Our target was a tetratricopeptide repeat protein from Bifidobacterium, or possibly one domain of it. The site lay across several helices and their connecting loops, where aromatic and aliphatic side chains sat among many acidic ones.

The target sequence was: MRKATYKESAKFLDAYKGALKNSPDNPEVLASLGYVLLDRGQYAEAADTLDKAAANGADNPDVLFRAALARYKTKRPFQITLREAEKIIACIDSAIAMEPHPEYLFVKAELIKQLFERRFVRYRERSSDVLAQANSSGLSASDRADLESLLNG

We started from this 77-residue minibinder: MLRRLERRHAALASVEPRMGRETRRRYRLAARRARRTRRRLRRIARGGGGSRAERRRAERRARQLLEVLEIQIRLLE

The two are predicted to dock like this:
Amino acid sequence: MRKATYKESAKFLDAYKGALKNSPDNPEVLASLGYVLLDRGQYAEAADTLDKAAANGADNPDVLFRAALARYKTKRPFQITLREAEKIIACIDSAIAMEPHPEYLFVKAELIKQLFERRFVRYRERSSDVLAQANSSGLSASDRADLESLLNG
Amino acid sequence: MLRRLERRHAALASVEPRMGRETRRRYRLAARRARRTRRRLRRIARGGGGSRAERRRAERRARQLLEVLEIQIRLLE
């Protein structure tokens, strides 16, 4: 499935980039491009594209969430400074404040664990508590598996 | 323009059962993206009314989304 979606996504990637030549500021094209770049594992470009989408008016929570996720994936967790970690989590918190989706909570818990707790740095929330909130909010097994794959791949 | 795009998608859906396995998988994945975009467009259209400024913002969002939907439908063809 992922390899098939990777080949399929190349056509969308080319089409969205082509559309941006005529509509460089269209936030919905930018967001769609950013989602495809994220699915393809092009994390730095995805993060920049999703940030541009948000700057041009695509400020829905999923754009913010996926921009943060892309930033987390650009390098190894130990390479992310605590300052960067705070910014990434703040972006996810903005998405949660708009719509408290269980997938946002699940990823936030993982980031607290990897970026603070594994470094023996206290964070204002415990990853275990945030994870419990994600589970009680109805995170599906399919969505959980997809998120675990993305976070660990 | 939305109606035209919907007719193009329906025509493709009618031949889906005759597609080979790889082609059908590609079609289903792309069609899911187009359906989501179409639903967003319909919500914008049904949320009419309000001030002149609110209507202009809604029209701008719809035009932006129609560009995305056109791409998604074109890639199904």
């Amino acid at each position: 499935m992922r390899k098939a979606t990777y080949k399929e996504s190349a056509k969308f990637l080319d089409a969205y980039k082509g559309a941006l030549k005529n509509s460089p500021d269209n936030p919905e094209v930018l967001a769609s491009l950013g989602y495809v770049l994220l699915d393809r594992g092009q994390y730095a470009e995805a993060a920049d594209t999703l940030d541009k989408a948000a700057a041009n008016g695509a400020d829905n929570p999923d754009v913010l969430f996926r921009a943060a996720l892309a930033r987390y994936k650009t390098k190894r967790p130990f390479q992310i400074t605590l300052r960067e970690a705070e910014k990434i989590i703040a972006c996810i918190d903005s998405a949660i404040a708009m719509e408290p989706h269980p997938e946002y909570l699940f990823v936030k818990a993982e980031l607290i664990k990897q970026l603070f707790e594994r470094r023996f740095v206290r964070y204002r929330e415990r990853s275990s508590d945030v994870l419990a909130q994600a589970n009680s909010s109805g995170l599906s097994a399919s969505d959980r598996a997809d998120l675990e794959s993305l976070l660990n791949g | 323009m939305l109606r035209r795009l919907e007719r193009r998608h329906a025509a493709l859906a009618s031949v889906e059962p005759r597609m080979g396995r790889e082609t059908r998988r590609r079609y289903r994945l792309a069609a899911r993206r187009a359906r989501r975009t179409r639903r967003r467009l319909r919500r914008i259209a049904r949320g009419g009314g309000g001030s002149r400024a609110e209507r202009r913002r809604a029209e701008r969002r719809a035009r932006q989304l129609l560009e995305v939907l056109e791409i998604q439908i074109r890639l199904l063809e």

All structures and binding effects here were predicted, not measured, and could be mistaken. Each trial mutated the best binder so far, the parent. Mutated residues always belonged to the binder, and the residues they touched to the target.

Trial 1 was Val68Asn/Leu75Tyr, in the binder's third helix. Val68 had rested against target Glu28 and Val29, and Leu75 against Lys11 and Phe12. The complex was predicted to hold about as tightly as the parent's, so the parent stayed. Asn68 added a hydrogen bond to Ser32 and Tyr75 reached Ala15, but the pose shifted, and gains and losses may have cancelled.

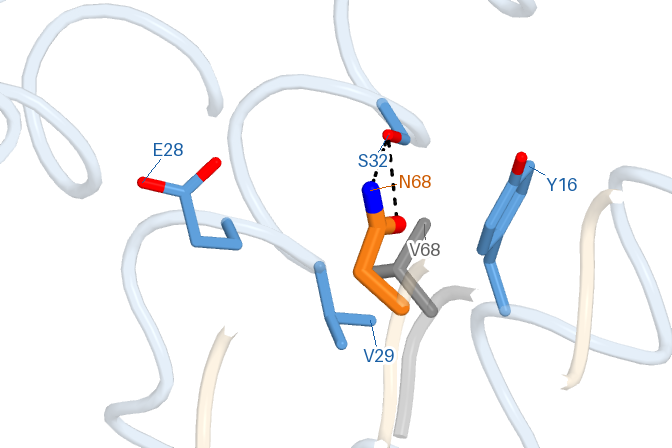
Val68Asn near Glu28, Val29 and Ser32, with the old side chain gray, the new one orange and target residues blue. Only one of the repeated predictions is pictured each time, with dashes for its possible hydrogen bonds; a bond that most other predictions lack is treated as absent in the text.

Trial 2 was Leu29His/Glu67Ile/Val68Gln. Leu29 had no steady partner, Glu67 hydrogen-bonded to target Ser23 and Asn26, and Val68 touched Glu28 and Val29. In the prediction, this looked like a far worse binder. It could not be placed reliably, so contacts offered no explanation, although isoleucine cannot make glutamate's side-chain hydrogen bonds.

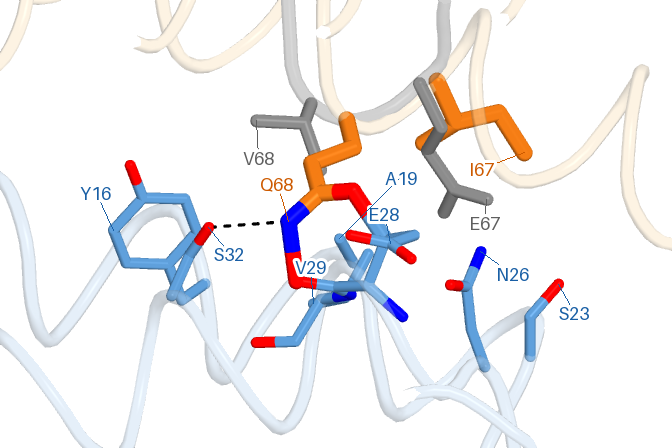
Val68Gln and Glu67Ile near target Ser23, Asn26, Glu28 and Val29.

Trial 3 was Arg33Gln/Gln64Glu. Arg33, in the second helix, lay on target Phe12 and formed a salt bridge with Asp39; Gln64 lay along Asn26, Pro27 and Glu28. The computed verdict was a greatly improved binder, which became the parent. The pose shifted, and Gln33 kept Phe12 while hydrogen-bonding to Tyr16. Glu64 kept its contacts but brought like charge near Glu28, so I suspect the glutamine helped more, though neither was tested alone.

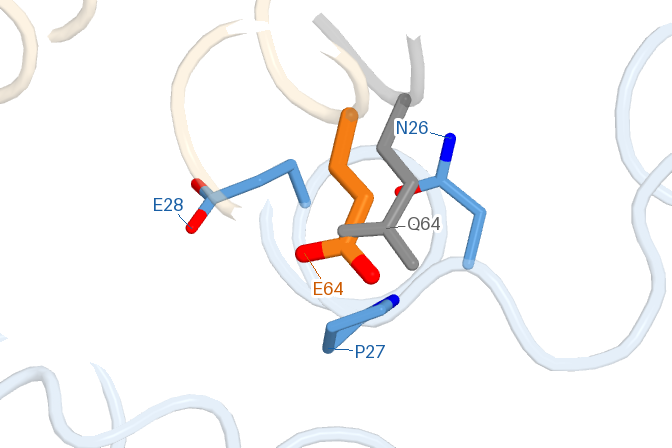
Gln64Glu beside target Asn26, Pro27 and Glu28.

Trial 4 was Tyr27Arg/Arg61Ile. Tyr27 touched target Glu8, and Arg61 hydrogen-bonded to the backbone of Gly57. With these in the sequence, predicted affinity was far lower. No dependable pose emerged, leaving the cause open, but Ile61 could not have supplied that bond to the loop.

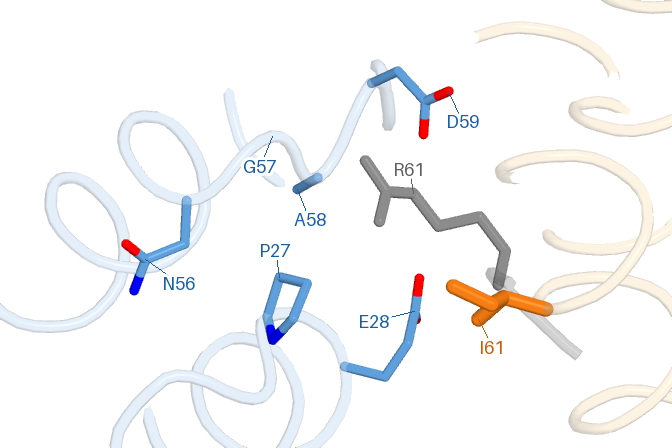
Arg61Ile near target Gly57 and Asp59, with the variant laid onto the parent's pose.

Trial 5 was Arg36Leu/Glu67Gln/Leu75Ile. Arg36 touched target Tyr35 and paired with Asp39, Glu67 bonded to Ser23 and Asn26, and Leu75 lay on Lys11 and Phe12. The binder bearing these mutations underperformed the parent in the model. Although the pose moved, Gln67 and Ile75 kept their partners. Leu36 had none, making the lost salt bridge a plausible cause.

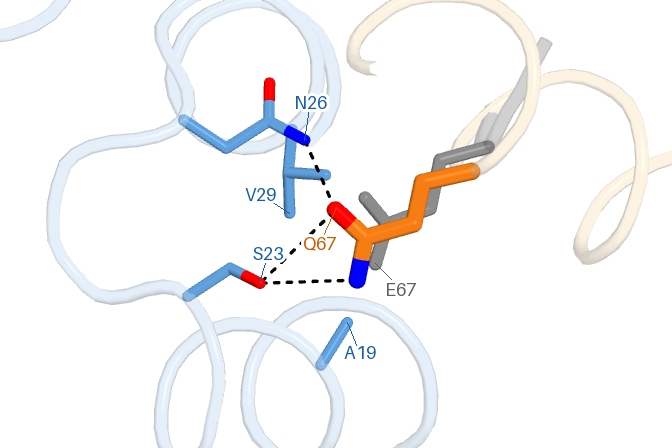
Glu67Gln near target Ser23, Asn26 and Val29.

Trial 6 was Glu64His/Val68Ala. Glu64 had a backbone hydrogen bond with target Asn26, and Val68 nestled against Glu28, Val29 and Ser32. The expectation was that this pair weakened binding severely. His64 lost the hydrogen bond and Ala68 reached only Glu28, probably loosening the third helix's hold.

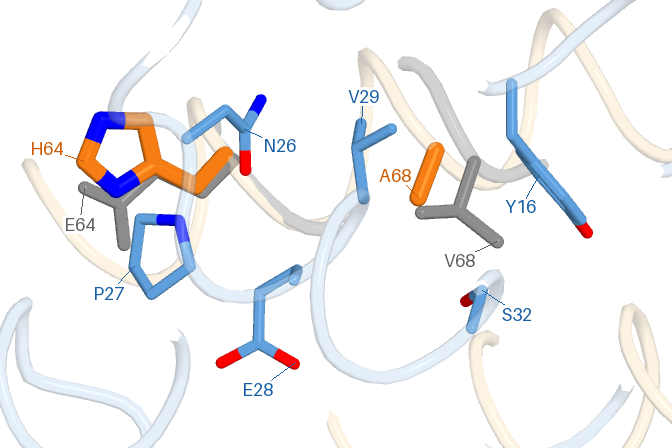
Glu64His and Val68Ala near target Asn26, Glu28, Val29 and Ser32.

Trial 7 was Glu22Met/Thr23Ala/Arg26Glu, early in the second helix. Glu22 and Thr23 had no lasting contacts, and Arg26 only grazed target Ala4 and Thr5. This complex was predicted to be far tighter, and the variant became the parent. In a shifted pose, Met22 settled against Glu8, Ser9, Phe12 and Val36, while Ala23 touched Phe12 and made a backbone hydrogen bond with Glu8. Glu26 lay on Phe12, Tyr16 and Val36 and hydrogen-bonded to Tyr16 and the Val36 backbone. Together they apparently turned an idle stretch into an anchor, despite Glu26 approaching the like-charged Asp39.

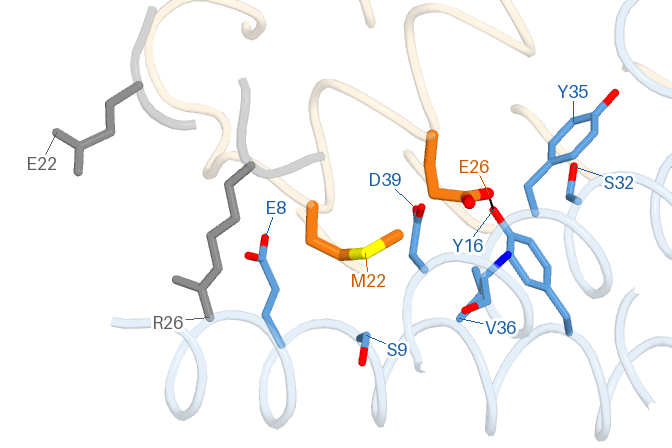
Arg26Glu and Glu22Met near target Glu8, Tyr16, Val36 and Asp39, with the earlier binder laid onto the variant's pose.

Trial 8 was Val15Leu/Gly50Ser/Glu64Gln. Val15, in the first helix, and Gly50, in a loop, had no steady target contact; Glu64 lay along Asn26, Pro27 and Glu28. This looked like a better binder in the prediction, and we carried it forward. The contacts were unchanged and did not explain the gain. Removing negative charge near Glu28 might have helped, as might effects on the binder's own fold.

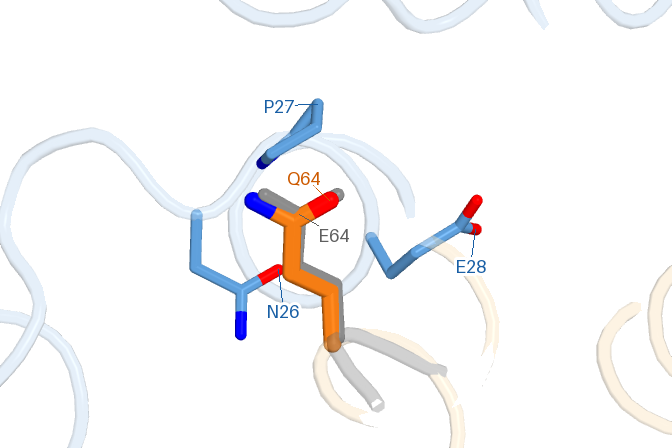
Glu64Gln beside target Asn26, Pro27 and Glu28.

Trial 9 was Arg21Asp/Arg25Lys/Ile71Trp. The arginines formed salt bridges with target Asp146 and Asp39, respectively, and Ile71 touched Tyr16. The computed verdict was a roughly equivalent binder, so we kept the parent. Asp21 paired with Arg2 instead, Lys25 scarcely reached Asp39, and Trp71 moved onto Ala15 and Ala19. The new contacts perhaps offset those lost.

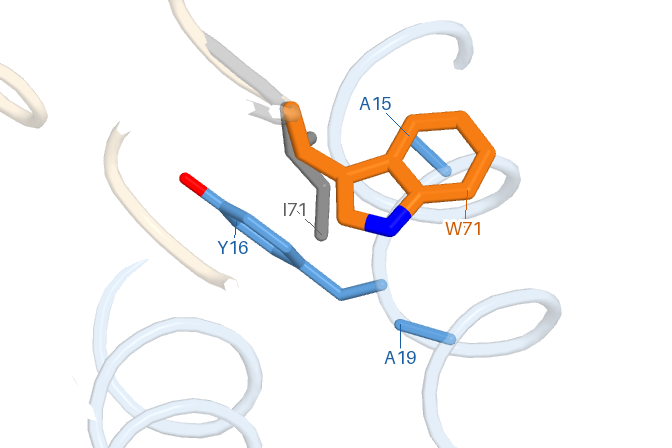
Ile71Trp near target Ala15, Tyr16 and Ala19.

Trial 10 was Arg32Glu/Arg57Lys/Gln64Ala. Arg32 bridged target Asp62 and Glu103, Arg57 had no steady partner, and Gln64 lay along Asn26, Pro27 and Glu28. Once these were in place, computed affinity fell. Glu32 put negative charge beside Asp62, likely turning attraction into repulsion. Ala64 kept the backbone hydrogen bond with Asn26 but no longer packed against it.

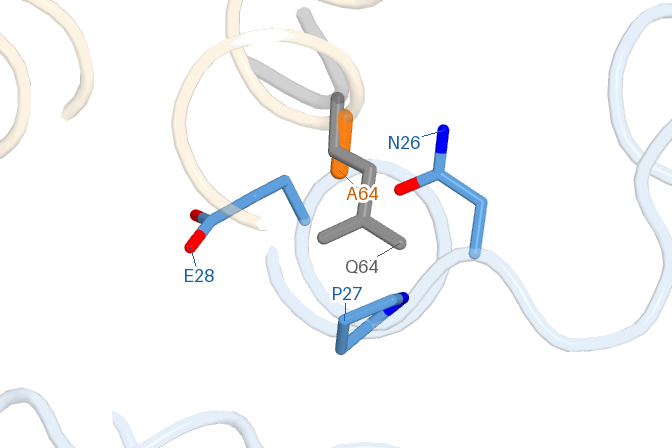
Gln64Ala beside target Asn26, Pro27 and Glu28.

Trial 11 was Met22Ile/Leu29Arg/Arg36Lys. Met22 reached target Phe12 and Val36, Leu29 lay on Tyr35, Asp62 and Arg66, and Arg36 now paired with Asp62 and Glu99. The resulting binder was predicted to underperform the parent. Ile22 lost Val36, Arg29 kept only Tyr35, and Lys36 only Glu99. Even the conservative swaps seemed to sacrifice useful reach.

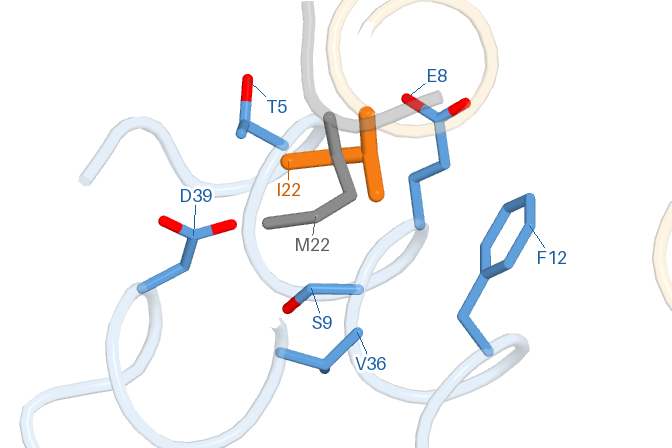
Met22Ile near target Glu8, Ser9, Phe12 and Val36.

Trial 12 was Arg25Lys/Glu26Ile/Leu29Ile. Arg25 paired with target Asp39, Glu26 bonded to Tyr16 beside Phe12 and Val36, and Leu29 lay on Tyr35, Asp62 and Arg66. The model's guess was that these weakened binding. Lys25 kept the salt bridge and Ile29 its partners, but Ile26 touched only Val36. Losing the aromatic contacts and the hydrogen bond was the likeliest cost.

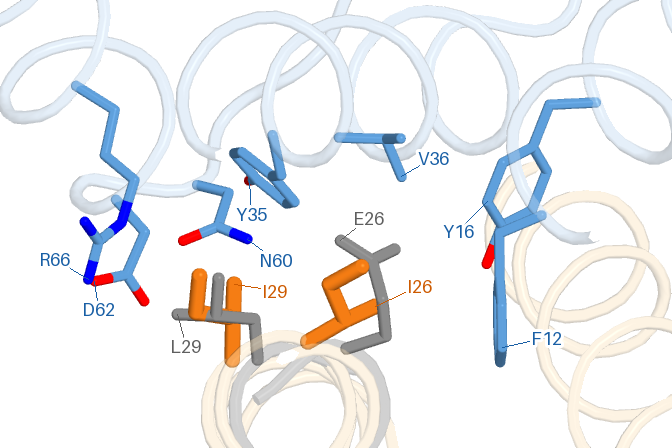
Glu26Ile and Leu29Ile near target Phe12, Tyr16, Tyr35 and Val36.

Trial 13 was Arg25Leu/Glu26Ser/Leu75Gln. Arg25 paired with target Asp39, Glu26 spanned Phe12, Tyr16 and Val36, and Leu75 covered Lys11, Phe12 and Ala15. The modelled complex held less tightly than the parent's. Gln75 kept its neighbors, but Leu25 could not form a salt bridge. Ser26 still bonded to Tyr16 while packing only on Phe12, suggesting that the hydrogen bond alone might not suffice.

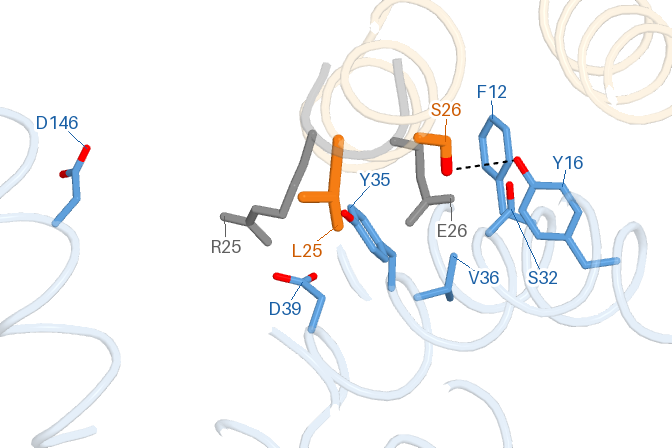
Glu26Ser and Arg25Leu near target Phe12, Tyr16, Val36 and Asp39.

Trial 14 was Arg32Leu/Arg39Lys. Arg32 bridged target Asp62 and Glu103 and leaned on His101, while Arg39 just brushed Glu99. By prediction, this looked like a worse binder. Neither replacement held a steady contact. As in trial 10, the acidic patch seemed to want positive charge at binder position 32.

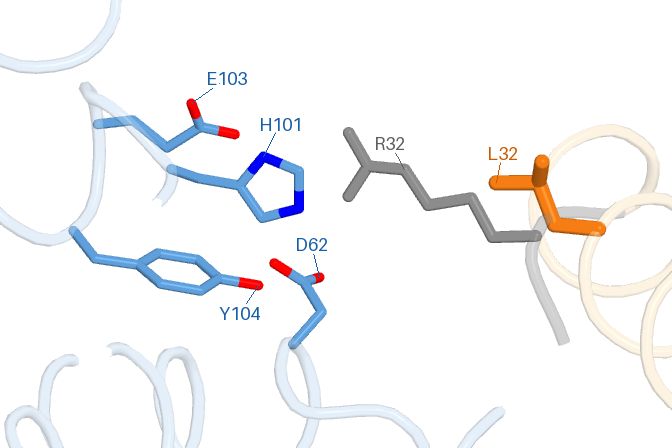
Arg32Leu near target Asp62, His101 and Glu103.

Trial 15 was Arg25Lys/Glu26Asp/Glu67Asp. Arg25 paired with target Asp39, Glu26 spanned Phe12, Tyr16 and Val36, and Glu67 bonded to Ser23 and Asn26. The predicted verdict was an impaired binder. Lys25 switched to Asp146, Asp26 kept Tyr16 but traded Phe12 and Val36 for Ser32 and Tyr35, and Asp67 retained only Asn26. Every charge was preserved, so side-chain length and shape probably mattered.

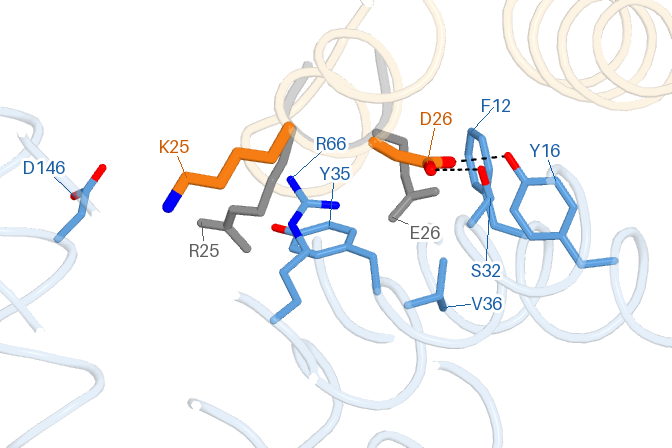
Glu26Asp and Arg25Lys near target Tyr16, Ser32, Tyr35 and Asp146.

Trial 16 was Glu26Ser/Gln33Arg/Gln64His. Glu26 lay on the target's aromatic patch, Gln33 now hydrogen-bonded to Glu28 and Asn60, and Gln64 lay along Asn26, Pro27 and Glu28. With these installed, expected affinity dropped sharply. Ser26 kept only its bond to Tyr16, and His64 kept its contacts. Arg33 formed a salt bridge with Glu28 while the binder's Arg61 lost its own, so the two may have competed.

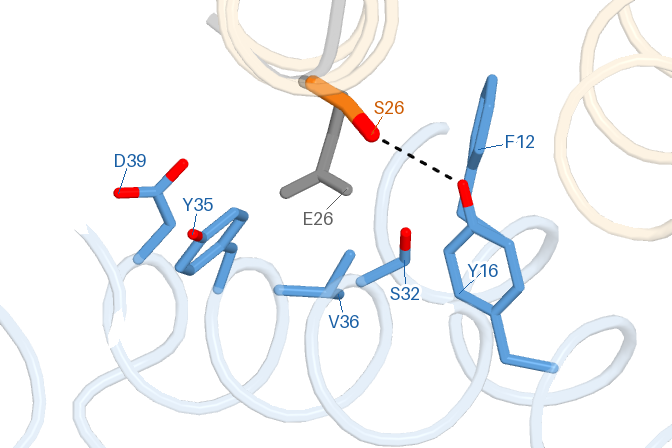
Glu26Ser near target Phe12, Tyr16 and Val36.

Trial 17 was Arg25Pro/Glu26Lys. Arg25 paired with target Asp39, and Glu26 bonded to Tyr16 while sitting near that same acid. The binder bearing them fell far short of the parent in the prediction. Lys26 gained a salt bridge with Asp39 but left Phe12 and Tyr16, and Pro25 touched only Tyr35. The binder's Met22 and Ala23 lost their backbone bonds with Glu8, perhaps because proline disturbed the helix.

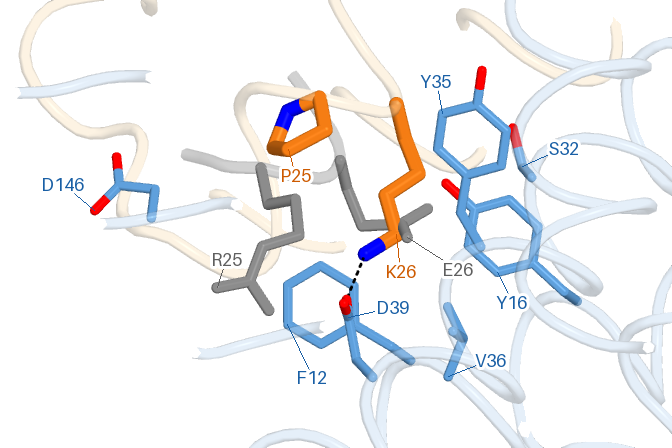
Glu26Lys and Arg25Pro near target Tyr16, Tyr35 and Asp39.

Trial 18 was Arg21Tyr/Arg36Ala. Arg21 paired with target Asp146; Arg36 lay across Asn60 and Pro61 and bridged Asp62 and Glu99. The computed effect was weaker binding. Tyr21 still hydrogen-bonded to Asp146 and touched Thr5, whereas Ala36 reached nothing, which probably accounted for more of the loss.

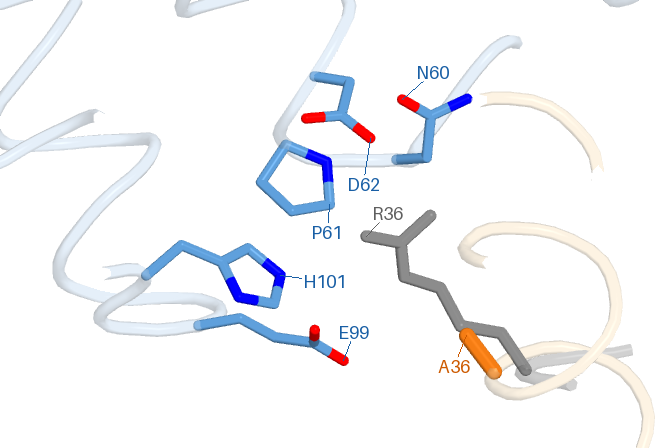
Arg36Ala near target Asn60, Pro61, Asp62 and Glu99.

Trial 19 was Gln33Tyr/Arg36Trp. Gln33 bonded to target Glu28 and Asn60, and Arg36 to Asp62 and Glu99. This complex was predicted to hold far less tightly than the parent's. Tyr33 bonded to Tyr35 instead, and Trp36 lay on Asn60 and Met98 without salt bridges. Aromatic bulk seemed a poor substitute for the polar network.

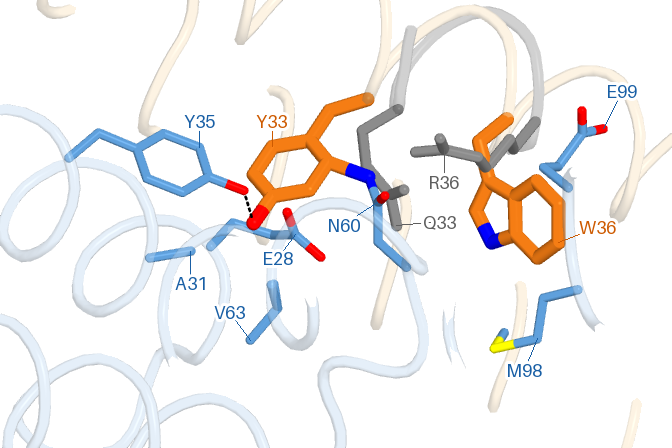
Arg36Trp and Gln33Tyr near target Glu28, Tyr35, Asn60 and Met98.

The best design was therefore the one from trial 8, with a confidently modelled interface and far better predicted binding than the start. It carried Val15Leu/Glu22Met/Thr23Ala/Arg26Glu/Arg33Gln/Gly50Ser, and position 64 had returned to glutamine.

Its sequence was: MLRRLERRHAALASLEPRMGRMARREYRLAARQARRTRRRLRRIARGGGSSRAERRRAERRARQLLEVLEIQIRLLE

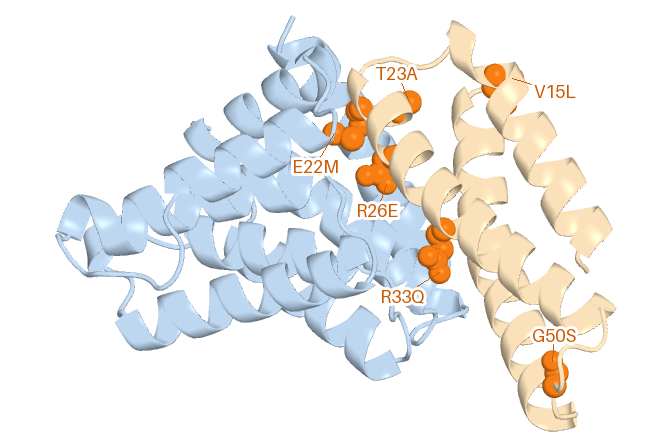
The whole final complex, with the target pale blue, the binder pale orange and side chains that differ from the start as orange spheres.

So what did this target want? Mutations always came in groups, so each preference is an inference. On the binder's second helix, the predictions favored a long, flexible methionine at 22, a small alanine at 23 and glutamate at 26, together covering target Phe12, Tyr16 and Val36. Further along, they favored leucine at 29 against Tyr35, glutamine at 33 bonding to Glu28 and Asn60, and arginines at 32 and 36 for the acids Asp62, Glu99 and Glu103. Binder positions 21 and 71 seemed more forgiving.

On the third helix, they favored arginine at 61 by the target's Gly57 loop, glutamine at 64 along Asn26 to Glu28, glutamate at 67 reaching Ser23 and Asn26, valine at 68 against Val29, and a hydrophobic side chain at 75 over Phe12. They argued against shortening the binder's 26, 67 or 68, removing its arginines at 32 or 36, placing aromatics at 33 and 36, or putting proline at 25. Above all, the predictions favored matching charge while preserving the reach and packing of each side chain.